# Substitutions in a nanobody against a Bacteroidota response regulatory protein

The target was a response regulatory domain-containing protein from Bacteroidota, possibly just one domain of it.

Target sequence: MLSPLRILVAEDEDTNYLYLSALLTRFNHSVFRAVNGKEAVDFIRETDDVDLVLMDIKMPVLNGYDALKLIKKLKPYLPVVAQTAYALSDDEQNIRAAGFDGYIAKPIMKNQLVNIIDSIHKH

Starting nanobody (VHH) sequence: QVQLQESGGGLVQAGGSLRLSCVASGRTSSLAQMVWFRQAPGKERKFVAAINIVMIDYAESVKGRFTISRDNAKNTVHLQMNSLKPEDTAVYYCHSLALRSPGQYWGKGTQVTVSS

Co-folded model of the target and the binder:
């Protein structure tokens, strides 16, 4: 683990967020929460202190695909990793085509989370 | 607006015990997670233990020796620290995350010194 990251978790389900925040905190990361895509975009617009976004694709108000588009316009090099309920091959193609830097399938396992974070930070 | 205040730090001999407390005040009903971090001189701040309504978790180096607990009536989190080692010497920080917003909060820290 190189250094602590500042991670925005865009997640509308409290139980999922609580699980993710505990895992990320265990690995010394700093965690911010957005409860929908609009709040995620607003947070990214208002601050430069985010190293990674974990974005749930299905969210109210503004979904993860639309939020990604706006975030990439604001900060093209900010890594955005999709959280998906189930990864079929079609989901992976759509996620990559949309411009996500990676994805992780729910339920998110500790090793998957560590691996995707390390992979994104090394290129 | 949430304010976190740690207490209970001090000097103790190796093998001894301390109990840290962190009292939250302000708009505390929106807090999701309470966390202890520690920072030894010249080192990065590191996770010690966390508690939320879903789980309790510990750094591997403190498992079996430290216990985190929460008193919701008093908006207080405790860290019971047993079998202390010189390696546990650090400033201990209380940290909290807002549940439904980006907010996060830090206390000013309390010094723990474990002499050999």
């Amino acid at each position: 683990m190189l250094s602590p990251l500042r991670i925005l978790v865009a997640e509308d389900e409290d139980t999922n967020y609580l699980y993710l925040s505990a895992l990320l905190t265990r690995f010394n990361h700093s965690v911010f929460r957005a409860v929908n895509g609009k709040e995620a975009v607003d947070f990214i617009r208002e601050t430069d202190d985010v190293d990674l976004v974990l974005m749930d694709i299905k969210m109210p108000v503004l979904n993860g695909y639309d939020a990604l588009k706006l975030i990439k316009k604001l900060k093209p090099y900010l890594p955005v990793v999709a959280q998906t309920a189930y990864a079929l091959s079609d989901d992976e193609q759509n996620i990559r085509a949309a411009g996500f830097d990676g994805y992780i399938a729910k339920p998110i396992m500790k090793n998957q989370l560590v691996n995707i974070i390390d992979s994104i930070h090394k290129h | 607006q949430v304010q976190l205040q740690e207490s209970g730090g001090g000097l103790v001999q190796a093998g001894g015990s301390l109990r840290l407390s962190c009292v939250a005040s302000g708009r505390t009903s929106s807090l999701a997670q309470m966390v202890w971090f520690r920072q030894a001189p010249g080192k990065e701040r590191k996770f010690v233990a966390a508690i939320n309504i879903v789980m309790i978790d510990y750094a591997e180096s403190v498992k079996g020796r430290f216990t985190i607990s929460r008193d919701n009536a008093k908006n207080t989190v405790h860290l019971q620290m047993n079998s202390l080692k010189p390696e546990d010497t650090a400033v201990y920080y209380c940290h909290s995350l807002a549940l439904r917003s980006p907010g996060q909060y830090w206390g000013k820290g309390t010094q723990v010194t474990v002499s050999s």

Numbering is sequential along each chain, not by an antibody scheme. All structures and binding effects here were computed rather than measured, and may be mistaken.

The site centred on a target helix running from D14 to R26, which met all three CDRs and the binder's framework residues F37 and F47. CDR3 also reached a target strand around V31 to R33. Each design was made from the best one so far, called the template, and compared with it.

## Q33K

Binder Q33, in CDR1, hydrogen-bonded to target S21, T25 and the backbone of A22. Carrying Q33K, the binder was predicted to interact far more weakly than the template. No reliable pose emerged. Glutamine both donates and accepts hydrogen bonds, whereas lysine only donates and probably brought an unpaired charge against the helix.

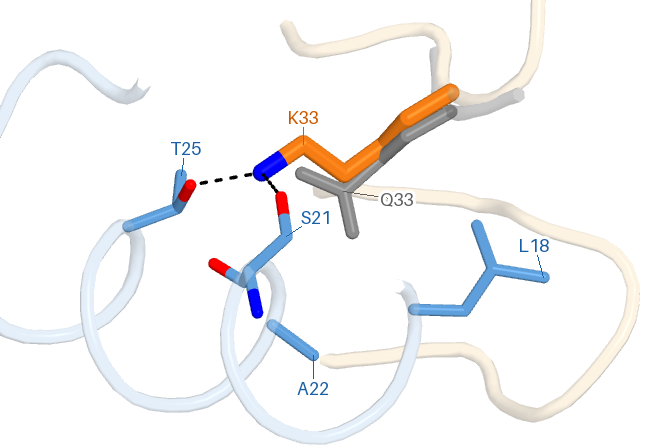
Q33K beside target L18, S21, A22 and T25, with the old side chain gray, the new one orange and target residues blue. Dashes in these pictures mark polar contacts in a single prediction; only those that persist from model to model count as bonds in the text.

## P102L

Binder P102, in CDR3, rested against target F43. With P102L, the binder was expected to hold the target about as tightly as the template did. Leucine kept that contact, suggesting that either nonpolar side chain could serve, while binder Q104 lost its hydrogen bond to target S30.

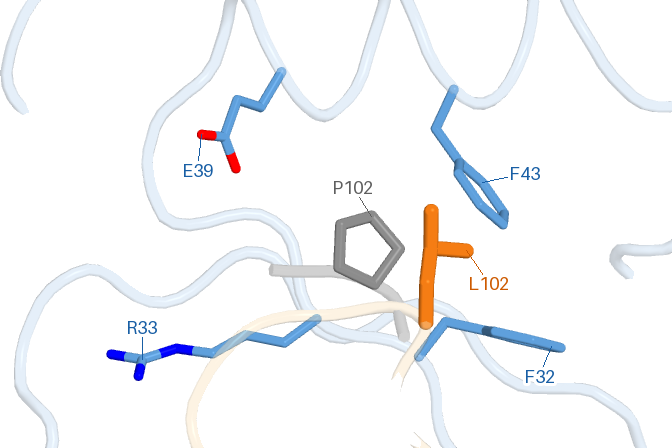
P102L with target F32, R33, E39 and F43.

## Q104N

Binder Q104, in CDR3, hydrogen-bonded to target S30 and the V31 backbone, and lay against F32. The predicted binding outlook for Q104N was positive, and it became the template. Asparagine kept only the V31 bond, while binder R100 lost its salt bridge to target D14 and binder P102 left target F43. The contacts did not explain the gain, though a shorter amide may be easier to hold in place.

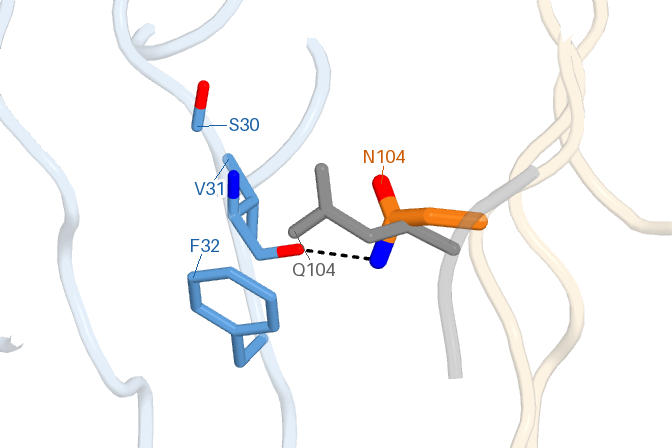
Q104N with target S30, V31 and F32.

## Y58S+S101N

Binder Y58, in CDR2, bonded through its backbone to target R26, and S101, in CDR3, only grazed target R33. Computed against the template, Y58S+S101N improved binding and was carried forward. S58 kept the backbone bond, N101 added a hydrogen bond to the target's R33 backbone, and binder R100 regained target D14. A second amide gripping the strand plausibly helped, but neither substitution was tested alone.

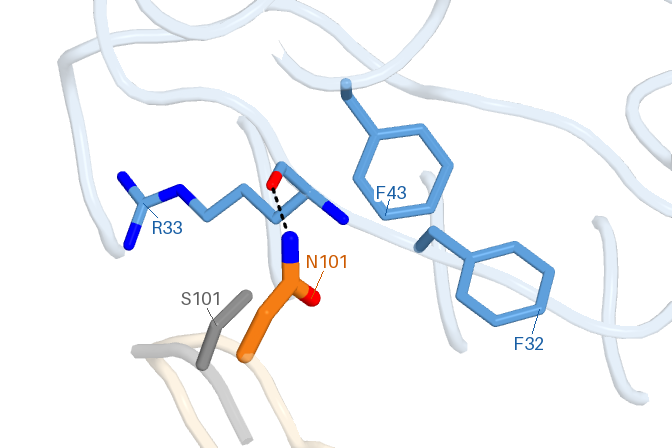
S101N with target F32, R33 and F43.

## V35F+A59Q+L97I+R100F

Binder V35 lay against target T25, A59 brushed target R26, and L97 covered target Y17 and V31. Binder R100 paired with target D14, touched target V35 and sat near the like-charged R33. Predicted binding by this variant fell far behind the template's, with no dependable pose. Crowding by phenylalanine or loss of the salt bridge could have been responsible.

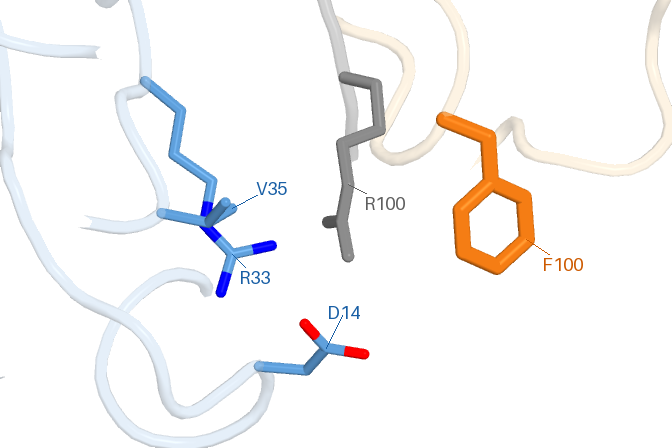
R100F laid onto the template's pose, with target D14, R33 and V35.

## L99F+G103A

In CDR3, binder L99 contacted target D14, Y17 and L18 and made a backbone bond to R33, while binder G103 had no lasting contact. With L99F+G103A, modelled binding came out about equal to the template's, and the pair was not kept. F99 reproduced leucine's contacts and A103 merely skimmed target V31 and F32, so the extra bulk apparently added little.

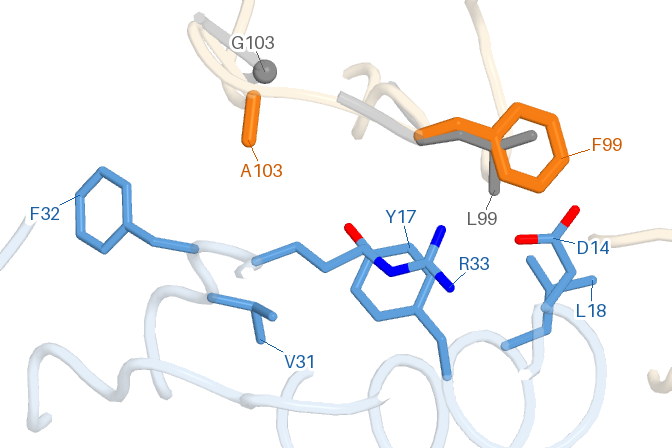
L99F+G103A with target D14, Y17, L18, V31, F32 and R33.

## L97I

Binder L97, in CDR3, bridged target Y17 and V31. Carrying L97I, the binder formed a predicted interaction that matched the template's, and leucine stayed. Isoleucine retained Y17 but not V31, and binder R100 switched its salt bridge from target D14 to E39. Nonpolar cover for Y17 seemed to matter more than exact shape.

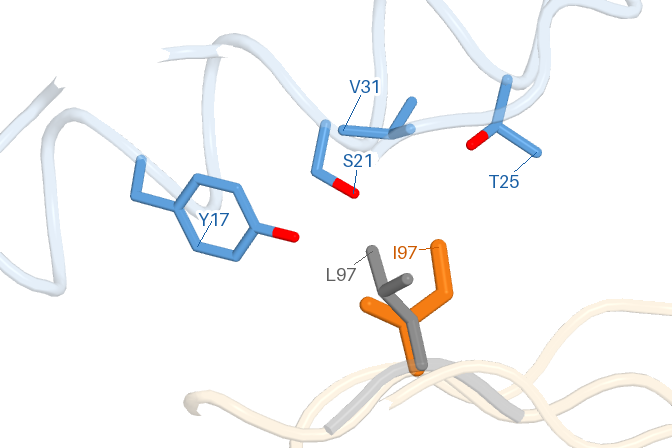
L97I with target Y17, S21, T25 and V31.

## A32G+L97D+R100D+N104Y

Binder A32, in CDR1, touched target L18. Binder L97 covered target Y17 and V31, R100 paired with target D14, and N104 bonded to the target's V31 backbone. This variant was expected to bind much more loosely than the template. It could not be placed with confidence. Among several possible causes, D100 would have faced the acidic target D14 and E39.

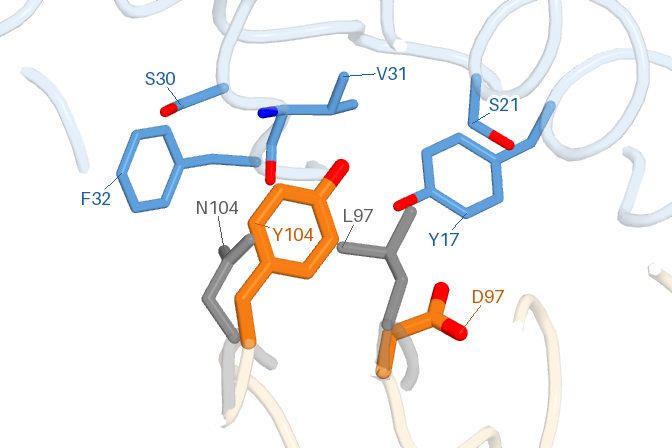
N104Y and L97D laid onto the template's pose, with target Y17, S21, S30, V31 and F32.

## N104G

The amide of binder N104 held the target's V31 backbone. The computed outlook for N104G was strongly negative. Glycine made no persistent contact, and binder N101 also lost its bond to target R33, although binder P102 picked up target R33 and F43. Removing the amide probably let CDR3 slip along the strand.

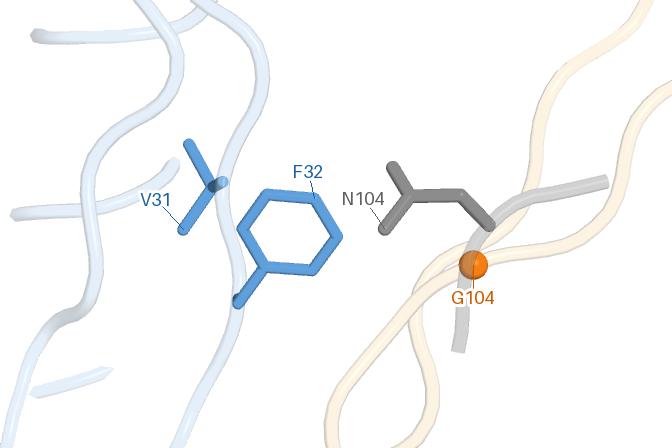
N104G with target V31 and F32.

## D57T+S58F+L97V+L99P

Binder D57 formed a salt bridge with target R26, which the S58 backbone also bonded. Binder L97 and L99 flanked target Y17, with the L99 backbone bonded to target R33. Computed against the template, this variant was far worse for binding and gave no trustworthy pose. Threonine removed the charge pair and proline lacks a backbone NH, though neither effect was isolated.

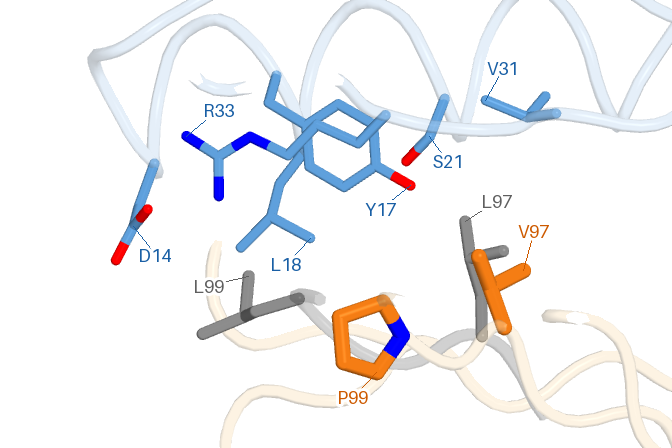
L99P and L97V laid onto the template's pose, with target D14, Y17, L18, S21, V31 and R33.

## L97D+N104Q

Binder L97 rested on target Y17 and V31, and binder N104 bonded to the V31 backbone. Predicted binding by L97D+N104Q trailed the template's. D97 hydrogen-bonded to target Y17 and S21, Q104 kept the V31 bond, and binder Q33 lost its bond to target T25. The new bonds may not have repaid burying a charge, and glutamine had already fared worse than asparagine at 104.

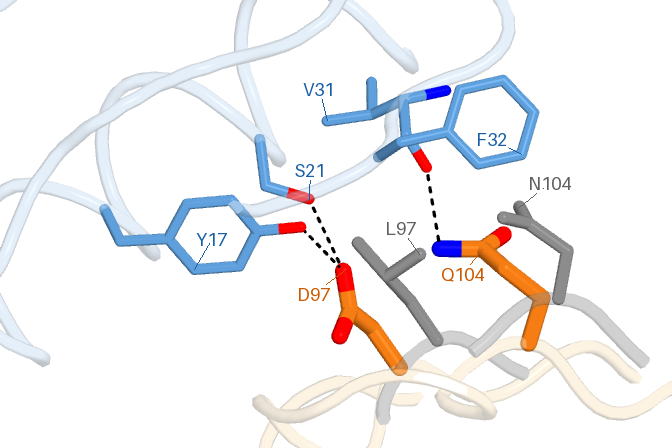
L97D+N104Q with target Y17, S21, V31 and F32.

## I53E+M55V+A98G+L99M

In CDR2, binder I53 grazed target L18, and M55 lay on target Y19 and A22. In CDR3, A98 brushed target Y17, and L99 contacted target D14, Y17, L18 and R33. With these substitutions, predicted binding came out stronger, giving a new template.

E53 remained peripheral, V55 kept methionine's contacts, and M99 kept all of leucine's but L18. G98 gained a backbone hydrogen bond to target Y17, and binder R100 moved from target D14 to E39. Glycine may have let the loop settle closer, but the credit belonged to the group.

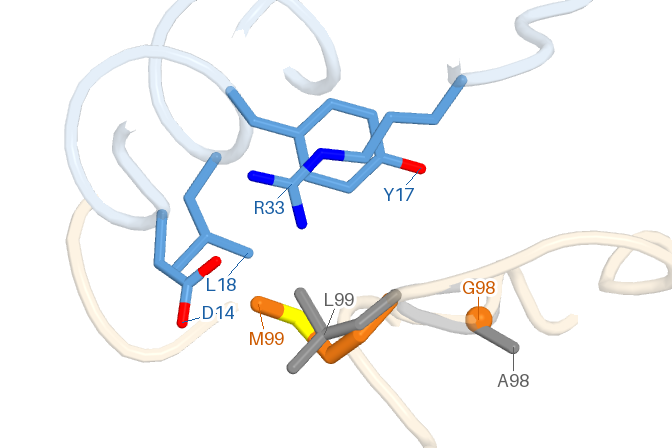
L99M and A98G with target D14, Y17, L18 and R33.

## V35L+N101Y

Binder V35 touched target T25, and binder N101 bonded to the target's R33 backbone. Carrying V35L+N101Y, the binder was modelled to interact more weakly than the template. L35 still touched T25, but binder F37 no longer did, and Y101 traded the hydrogen bond for contact with target F43. Binder L97 and M99 lost target V31 and Y17 respectively, suggesting that the larger side chains unsettled the fit.

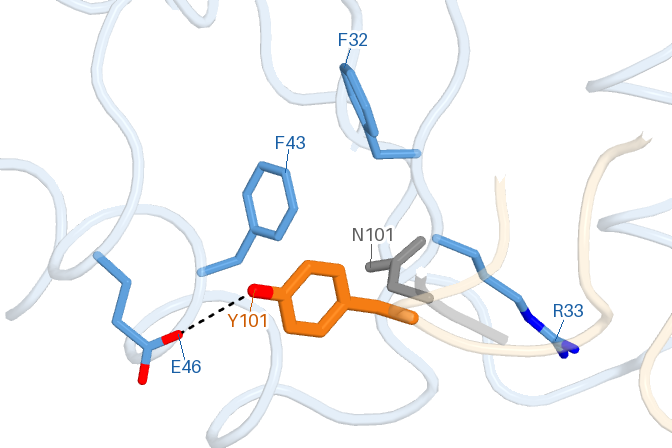
N101Y with target F32, R33, F43 and E46.

## Q33H+D57E+G98D+N104S

Binder Q33 engaged target S21, A22 and T25, and D57 paired with target R26. Binder G98 bonded to target Y17, and N104 to target V31. This variant was predicted to bind far more loosely than the template, and its pose shifted. H33, E57 and D98 kept bonds to T25, R26 and Y17, but S104 and binder N101 both let go of the strand. The resemblance to N104G suggested that losing the amide contributed.

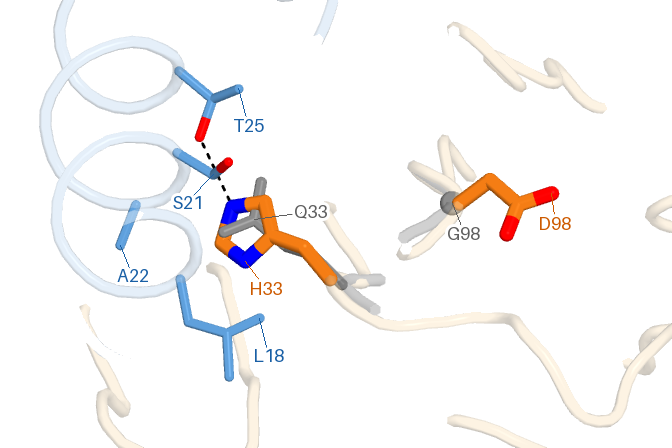
Q33H and G98D with target L18, S21, A22 and T25.

## D57E+A59M+R100L+N101T

Binder D57 paired with target R26, which A59 skimmed. Binder R100 contacted target V35 and E39, and N101 bonded to target R33. The predicted outlook was sharply negative, and no convincing pose was found. Giving up both the arginine's charge and the neighbouring amide may have freed CDR3, though the CDR2 substitutions could also have contributed.

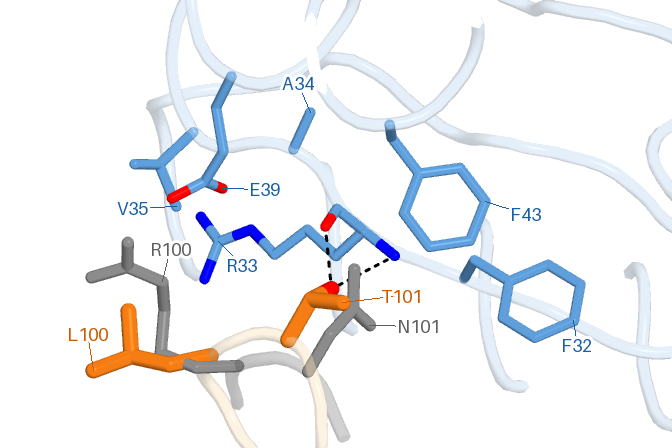
N101T and R100L laid onto the template's pose, with target F32, R33, A34, V35, E39 and F43.

## A32F

Binder A32 now only brushed target Y17 and L18. Computed against the template, A32F was strongly unfavourable for binding. The new ring pressed against target L18, while binder Q33 lost contact with target S21 and binder N101 gained target F32. These modest changes hardly explained so large a drop, but the ring may have crowded the helix.

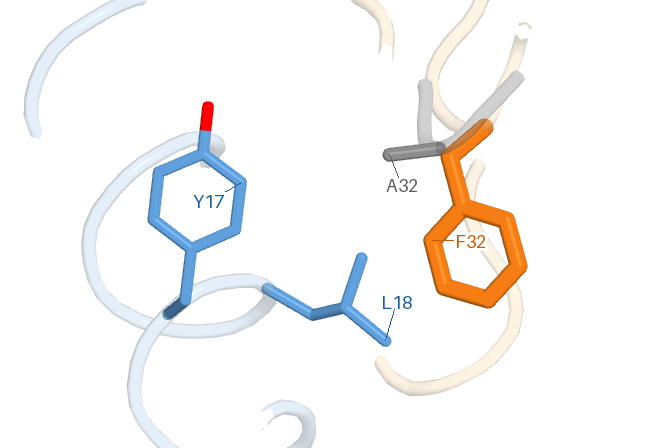
A32F with target Y17 and L18.

## Q33M+A59Y+M99E+N104V

Binder Q33 bonded to target A22 and T25, and A59 grazed target R26. Binder M99 contacted target D14, Y17 and R33, and N104 held target V31. Predicted binding by this variant lagged far behind the template's, with no credible pose. Two hydrogen-bonding amides were gone and an acid was placed near target D14, any of which could have hurt.

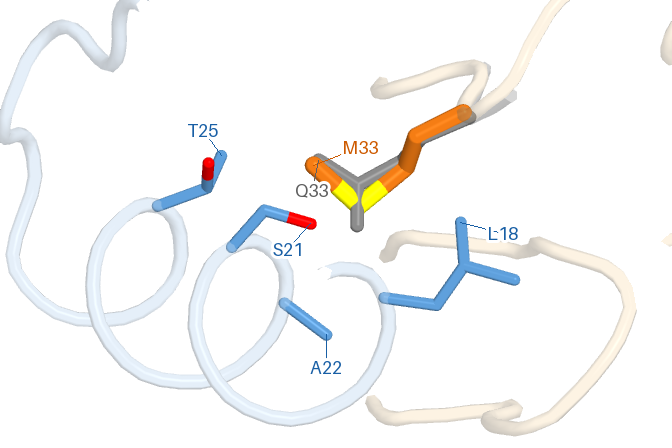
Q33M laid onto the template's pose, with target L18, S21, A22 and T25.

## L97D

Binder L97 still covered target Y17 and V31. With L97D alone, modelled binding came out weaker than the template's. Aspartate hydrogen-bonded to target S21, as binder Q33 now did too, but gave up both nonpolar contacts. Since isoleucine had been tolerated, the likely cost was putting a charge on a hydrophobic patch.

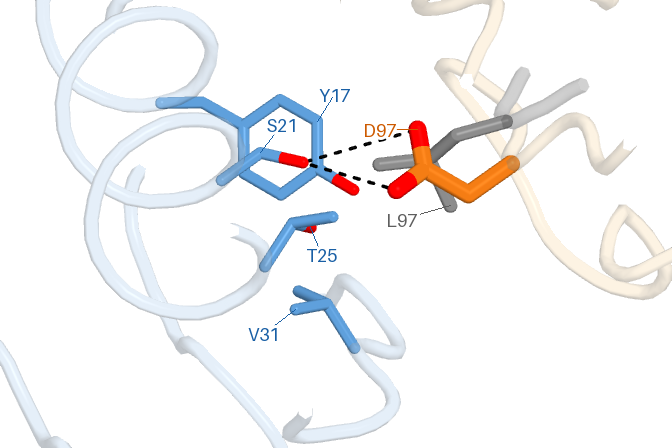
L97D with target Y17, S21, T25 and V31.

## What the predictions favoured

The best design carried I53E+M55V+Y58S+A98G+L99M+S101N+Q104N. It had a confidently modelled interface and was predicted to bind far better than the starting nanobody.

Final sequence: QVQLQESGGGLVQAGGSLRLSCVASGRTSSLAQMVWFRQAPGKERKFVAAINEVVIDSAESVKGRFTISRDNAKNTVHLQMNSLKPEDTAVYYCHSLGMRNPGNYWGKGTQVTVSS

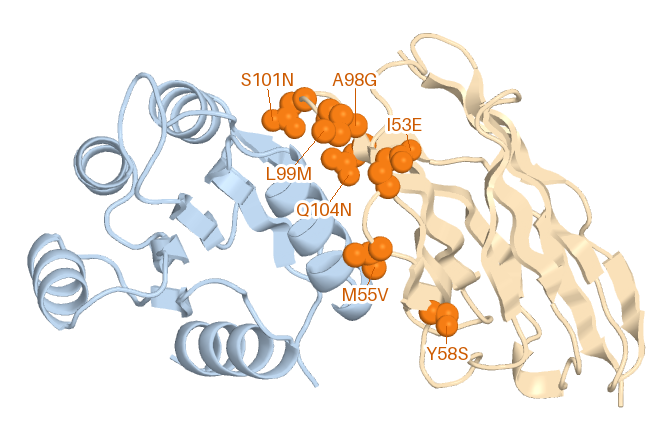
The final complex, with the target pale blue, the binder pale orange and side chains that differ from the start as orange spheres.

Along the target helix, the predictions favoured glutamine at binder 33 for target A22 and T25, with a small residue at binder 32. Binder V35, F37 and F47 supplied nonpolar contact around target T25. In CDR2, N52, V54 and V55 met target T15, L18, Y19 and A22, and the acidic D57 answered target R26.

In CDR3, they favoured leucine or isoleucine at 97 and a hydrophobic residue at 99, both against target Y17, with glycine at 98 as part of a successful group. Asparagine at 104 and, less certainly, at 101 suited the target's backbone at V31 and R33. Binder R100 reached target D14 or E39, although it was only ever replaced alongside other residues.

The clearest things to avoid, each predicted to weaken binding on its own, were lysine at binder 33, phenylalanine at 32, aspartate at 97 and glycine at 104.